User: Which part of the TfoX N-terminal domain-containing protein, from Acidobacteriota, does this 78-residue minibinder cover? These are the starting sequences.
Target: MKQKRSSPPKLPATSEQMKAWSAALAGEAGGWPQIKTRGFFGFTALYRNDRIFALLPRTRGMETANSLAFKLESAAASVRRRLEKDARIGSTQMQNARWFTFELSSDGDLHDALGWLSMAYEAAGKTTKSS
Starting binder: NNMSRDDLYDELPRLVYDAGIEDDGGENPNPEIAEIRQIFYQVWILYRAPSRRERRILRRMRRLLRRTRRLIRRLAAQ

Expert: It covers a face built from strands and loops. Aromatic target residues F40, F41 and W99 give it a greasy middle. Around them lie basic residues, K36, R38, K71 and R98, with one acid, E63, near the edge. A loop from P8 to L11 adds another greasy patch. The binder lays two helices and the loop between them across this face. All the structures and binding outcomes discussed here are computed predictions, not experimental measurements.

User: The starting design is the first incumbent. The first trial is D6E, in helix 1. What does D6 do?

Expert: D6 forms a salt bridge with target R98, lies against it, and hydrogen-bonds to its backbone. With E6 the design is about as likely to bind, by the model, so the incumbent stays. E6 keeps the bond to the R98 backbone and touches target A97 and R98, though the salt bridge is no longer seen. Probably the swap is mild because the charge is the same and the side chain only slightly longer.

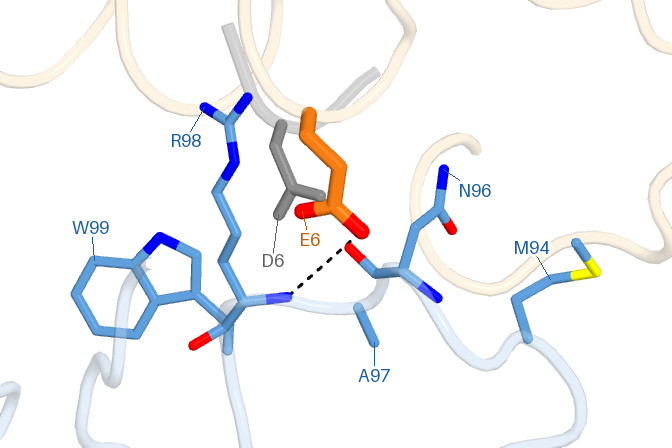
Close-up of D6E with target M94, N96, A97, R98 and W99; the old side chain is gray, the new one orange and the target blue. In every panel, a dashed line is a polar contact in that particular model; only those that persist from model to model count as bonds in the text.

User: The next trial pairs V16M in helix 1 with R48L in helix 2. What is there to begin with?

Expert: V16 sits against target F40 and F41. R48 forms a salt bridge with target E63 and hydrogen-bonds to the backbone of target S91. The pair is less likely to bind, by the model, and is dropped. M16 still covers both phenylalanines, while L48 only grazes target E63 and Q93. A likely reason is that leucine cannot answer the charge of E63, but the pair was not split.

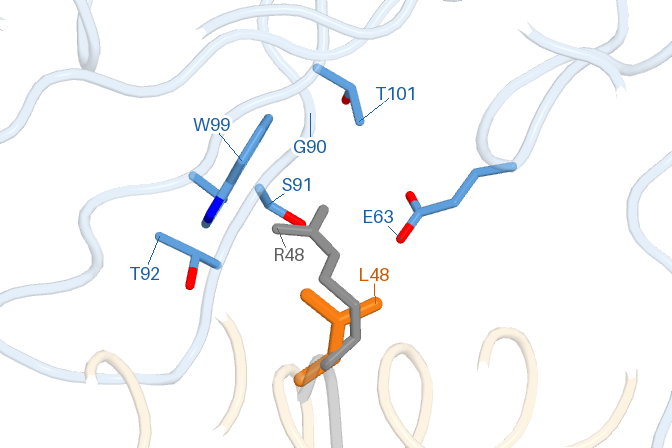
Close-up of R48L with target E63, G90, S91, T92, W99 and T101.

User: Now I45V, in helix 2, on the same incumbent. What does I45 touch?

Expert: It rests against target P9. The replacement leaves the design about as likely to bind, by the model, and the incumbent is unchanged. V45 makes only light contact with P9. Both side chains are greasy and close in size, which may be why so little changes.

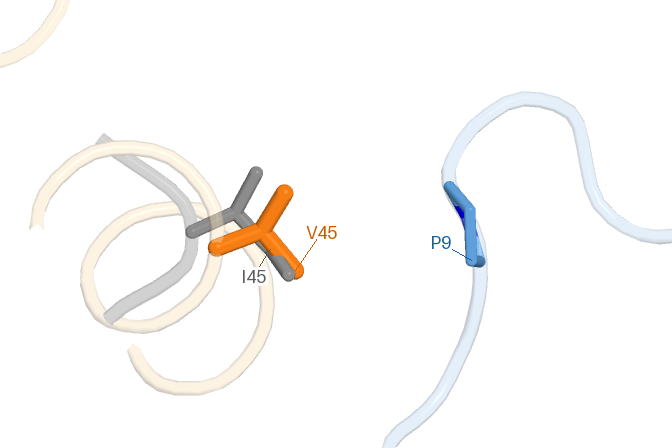
Close-up of I45V with target P9.

User: A trial with two replacements in helix 1: R5E and V16A. What do the old residues hold?

Expert: R5 lies along target M94, and V16 covers target F40 and F41. With both replaced, the design is far less likely to bind, by the model, so neither is kept. E5 settles on nothing, and A16 reaches only F40. Elsewhere, the binder's own F40 loses target F41, and binder Y41 loses target P9. Alanine is probably too small to fill the space over the phenylalanines, though R5E may share the blame.

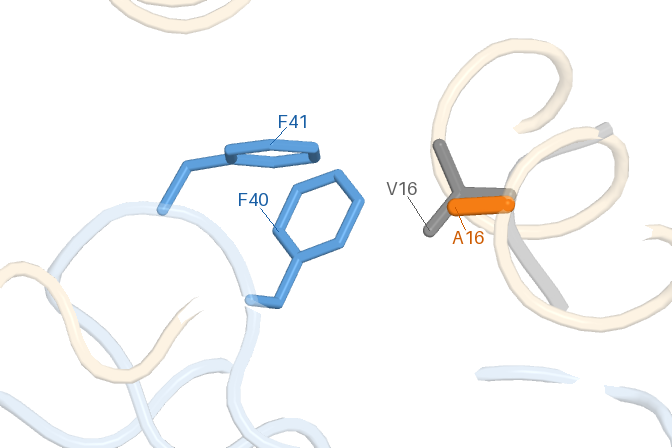
Close-up of V16A with target F40 and F41.

User: Next, R48S at the end of helix 2 with P50L in the loop after it?

Expert: R48 has its salt bridge to target E63 and its bond to the S91 backbone; P50 rests on target Q93. This pair is far less likely to bind, by the model, and the incumbent stands. S48 just brushes target T92, and L50 finds no lasting partner. Serine is short and uncharged, so losing the link to E63 is a plausible cause, but P50L cannot be ruled out.

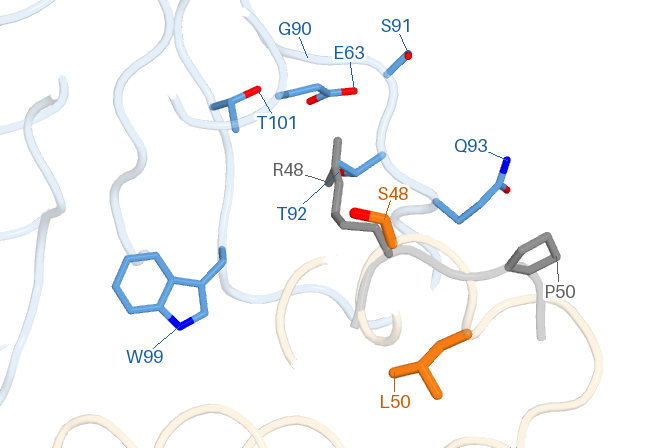
Close-up of R48S and P50L with target E63, G90, S91, T92, Q93, W99 and T101.

User: Then D7Q and D10F, both in helix 1. What do these two acids do?

Expert: D7 forms a salt bridge with target R98. D10 bridges both K71 and R98 on the target and hydrogen-bonds to target W99, although the target's acidic E73 is close by. Replacing both makes the design far less likely to bind, by the model, and they are not carried forward. Q7 hardly meets R98. F10 lies against target I52, K71, R98 and W99, so it has plenty of contact. The likely problem is that two negative charges are gone from a basic patch.

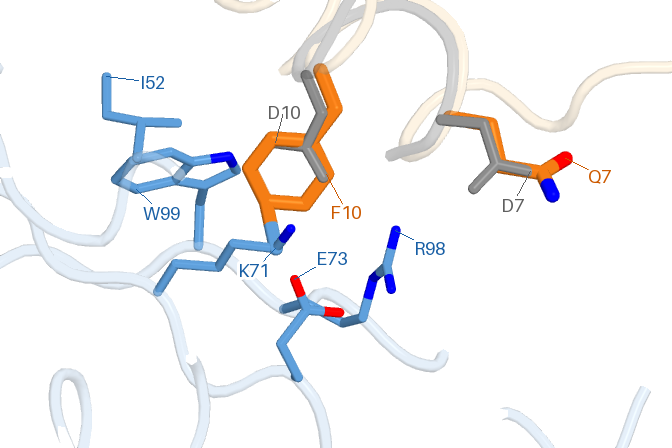
Close-up of D7Q and D10F with target I52, K71, E73, R98 and W99.

User: R5E comes up again, this time with Y17I. Where does Y17 sit?

Expert: Y17 is near the end of helix 1, spread over target K36, R38, Y47 and D50, while R5 touches target M94. The pair is less likely to bind, by the model, and the incumbent remains. I17 keeps R38 and Y47 but loses K36 and D50, and E5 only skims target Q95 and N96. Isoleucine is smaller than tyrosine and has no ring, which may explain part of the loss; R5E may explain the rest.

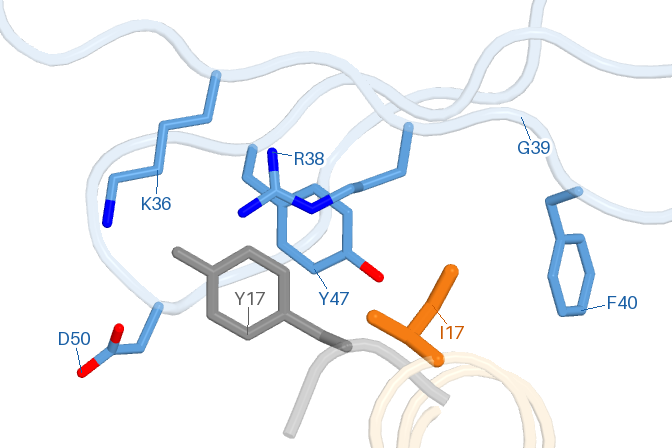
Close-up of Y17I with target K36, R38, G39, F40, Y47 and D50.

User: Y9F in helix 1 and D23V in the connecting loop?

Expert: Y9 lies against target W99. D23 touches target F41, and its backbone bonds to the backbone of target G39, F40 and F41. The design is about as likely to bind, by the model, and the incumbent keeps its old residues. F9 still covers W99, and V23 retains all of D23's contacts. That fits the chemistry: phenylalanine keeps the aromatic ring, and backbone bonds need not depend on the side chain.

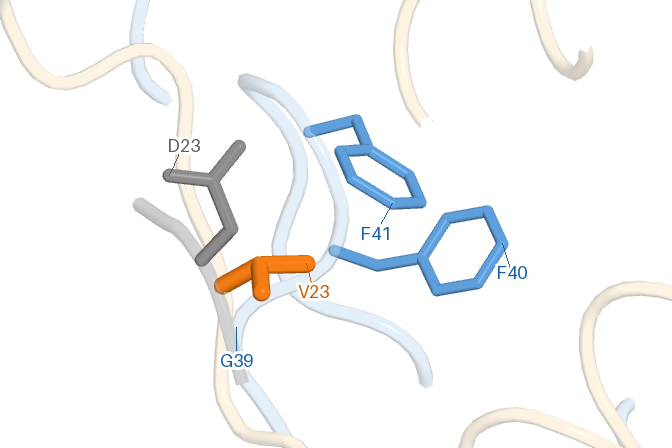
Close-up of D23V with target G39, F40 and F41.

User: D10 is tested alone now, as D10E. Does the extra length matter?

Expert: D10 starts with salt bridges to target K71 and R98 and a hydrogen bond to W99. The longer acid is about as likely to bind, by the model, so D10 stays. E10 holds the K71 bridge and the W99 bond but not the bridge to R98. Keeping a negative charge beside K71 may be enough.

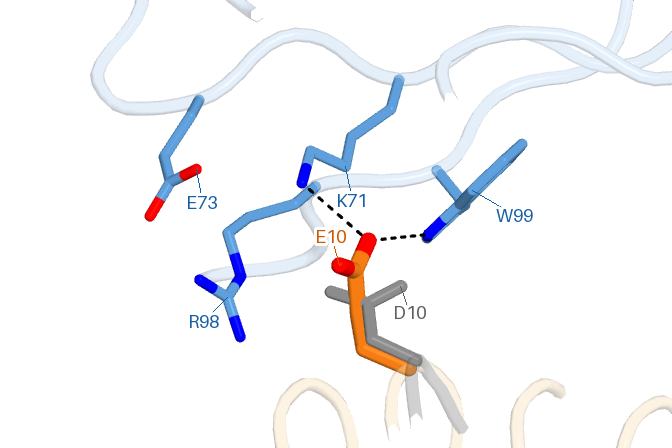
Close-up of D10E with target K71, E73, R98 and W99.

User: Next, two neighbours in the loop, E22K and D23E. What is at stake there?

Expert: E22 lies on target R38 and hydrogen-bonds to the G39 backbone; D23 touches F41 and has its backbone bonds to G39, F40 and F41. The pair is less likely to bind, by the model, and is discarded. K22 makes no stable contact, and E23 still touches F41 without the backbone bonds. Lysine's positive charge near R38 is a likely fault, though the two effects are not separated.

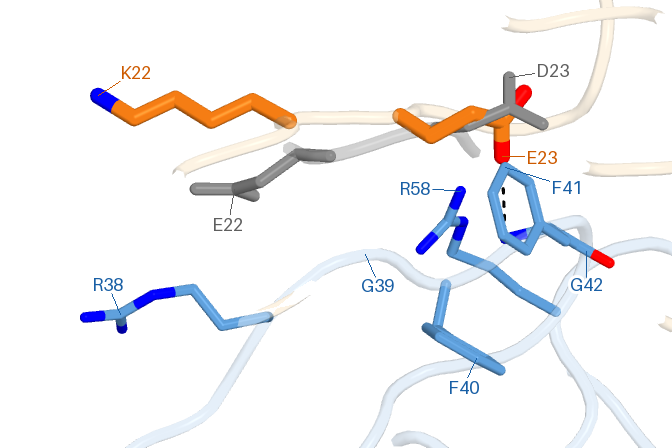
Close-up of E22K and D23E with target R38, G39, F40, F41, G42 and R58.

User: Two replacements in helix 2: Y41W and I45R. What do Y41 and I45 meet?

Expert: Y41 covers target P9, K10 and L11 and hydrogen-bonds to the F41 backbone; I45 sits on P9. Together the replacements make the design more likely to bind, by the model, and both join the incumbent. W41 keeps K10, L11 and the backbone bond, and swaps P9 for target R60. R45 still touches P9, despite the like charge of the target's own R5 nearby. Tryptophan's larger aromatic surface may help, but the pair does not show which replacement matters.

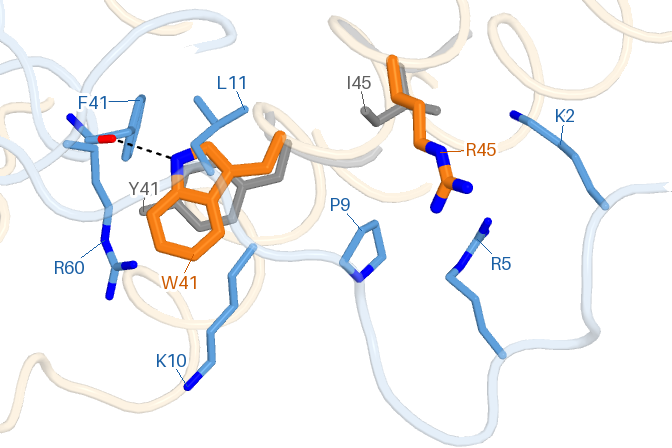
Close-up of Y41W and I45R with target K2, R5, P9, K10, L11, F41 and R60.

User: On that new incumbent, P13L in helix 1. What does P13 offer?

Expert: It rests against target F40 and I52. With leucine the design is more likely to bind, by the model, and L13 is carried forward. L13 keeps both contacts and adds target W99. As the only replacement here, it earns the credit, probably because leucine is larger and more flexible against a greasy patch.

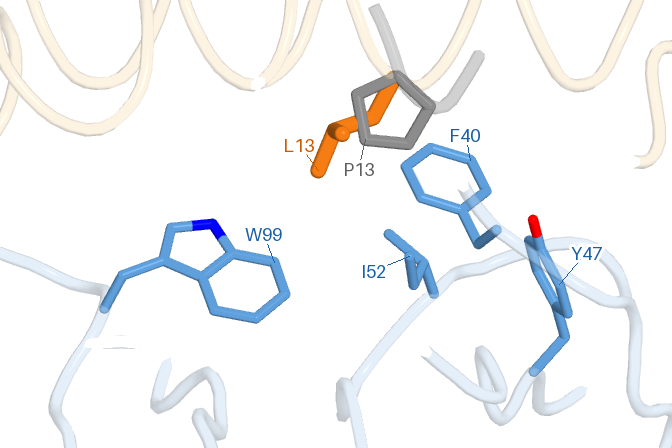
Close-up of P13L with target F40, Y47, I52 and W99.

User: E11Y in helix 1 with R45L in helix 2?

Expert: E11 has no lasting target contact. R45 touches P9 and hydrogen-bonds to the K10 backbone. The result is about as likely to bind, by the model, so E11 and R45 stay. Y11 finds no partner either, while L45 lies on P9 and L11. Leucine perhaps trades a polar contact for a greasy one of similar worth.

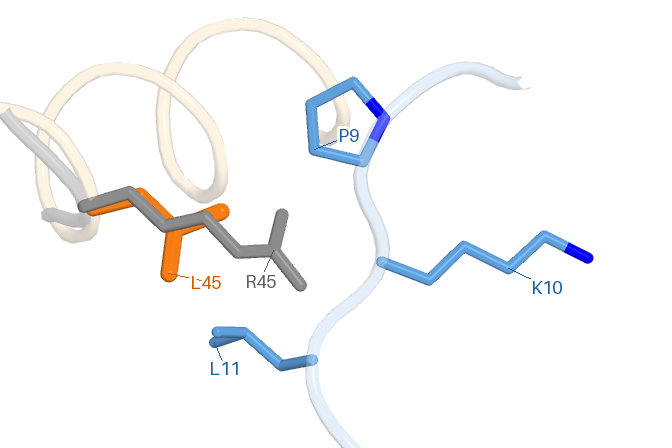
Close-up of R45L with target P9, K10 and L11.

User: Back to the start of helix 1, with D6Q and Y9F together?

Expert: D6 has its salt bridge and backbone bond to target R98 and also touches A97; Y9 lies on W99. The pair is more likely to bind, by the model, and both replacements enter the incumbent. Q6 keeps the bond to the R98 backbone but, being neutral, loses the salt bridge. F9 still covers W99. These contacts do not explain the gain, and the pair leaves its source open.

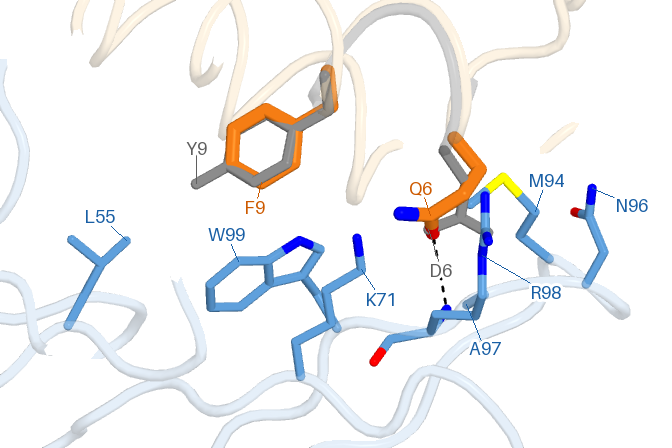
Close-up of D6Q and Y9F with target L55, K71, M94, N96, A97, R98 and W99.

User: Q42V in helix 2, on this updated incumbent?

Expert: Q42 rests against target P8. Valine is about as likely to bind, by the model, and Q42 remains. V42 touches P8 as well. A proline surface probably asks little more than contact from either side chain.

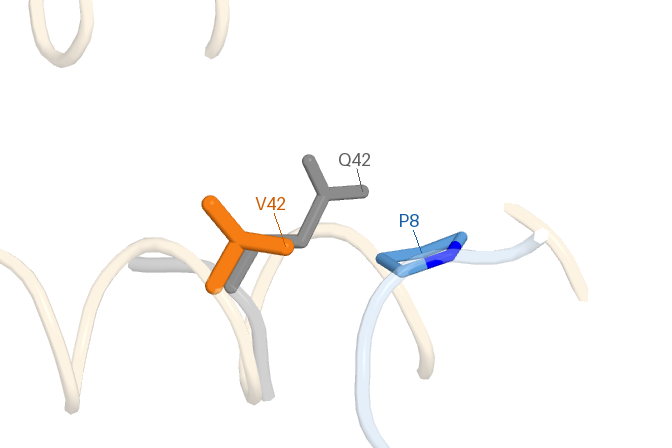
Close-up of Q42V with target P8.

User: And I21D in the loop with W41V in helix 2?

Expert: I21 covers target F41. W41 lies over K10, L11 and R60 and bonds to the F41 backbone. The pair is less likely to bind, by the model, and is rejected. D21 gains a salt bridge to target R38 and bonds to G39, yet leaves F41. V41 touches P9, K10 and L11 but loses R60 and the backbone bond. The lost greasy and aromatic contact may outweigh the new charge pairing, though the shares are unknown.

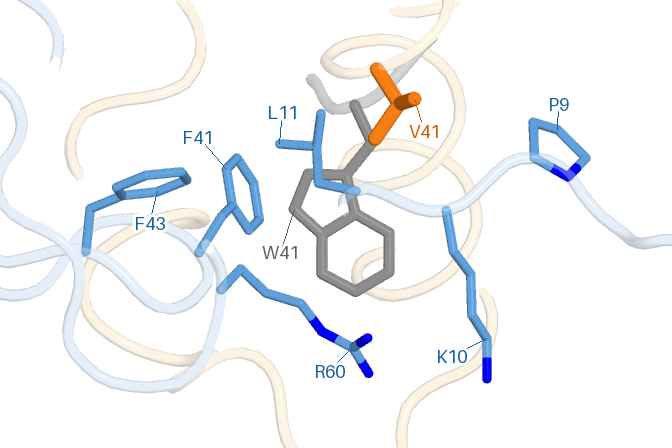
Close-up of W41V with target P9, K10, L11, F41, F43 and R60.

User: That was the last trial. Which design is best overall?

Expert: The incumbent carrying Y41W, I45R, P13L, D6Q and Y9F. It is far more likely to bind than the starting design, by the model, and its interface is predicted with confidence. Whether it really binds is unknown.
Final binder: NNMSRQDLFDELLRLVYDAGIEDDGGENPNPEIAEIRQIFWQVWRLYRAPSRRERRILRRMRRLLRRTRRLIRRLAAQ

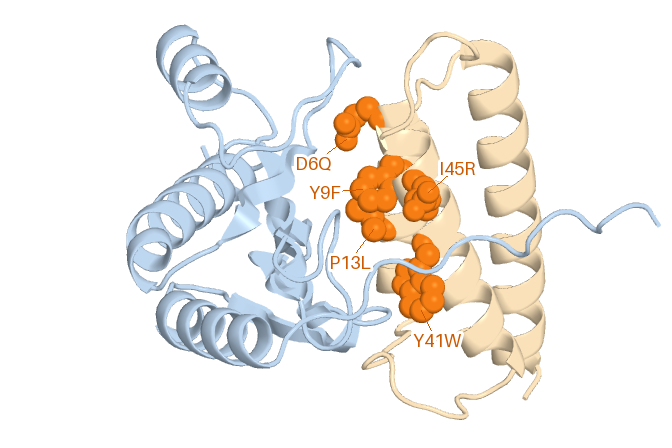
The whole final complex, target pale blue and binder pale orange, with the side chains that differ from the start as orange spheres.

User: So what does this target want from a binder?

Expert: The predictions favor greasy side chains over its aromatic middle. Leucine at 13 is the clearest case, since it was tested alone. V16 and I21 also cover target F40 or F41; alanine at 16 and aspartate at 21 appear only in losing pairs. Position 9 accepts tyrosine or phenylalanine against W99, and position 41 seems to suit a large aromatic, best as tryptophan so far. Y17 looks worth keeping.

The basic patch favors acid at 10, where aspartate and glutamate do about equally well, and probably at 7. Position 6 is freer: aspartate, glutamate and glutamine can all bond to the R98 backbone. R48 suits E63, and both attempts to replace it lost, each time with a partner. Positions 42 and 45 tolerate varied side chains against the prolines.

What to avoid, with the doubt that paired replacements leave, is stripping acids from beside K71 and R98, putting lysine at 22 near R38, placing glutamate at 5, or shrinking the side chains that cover the phenylalanines.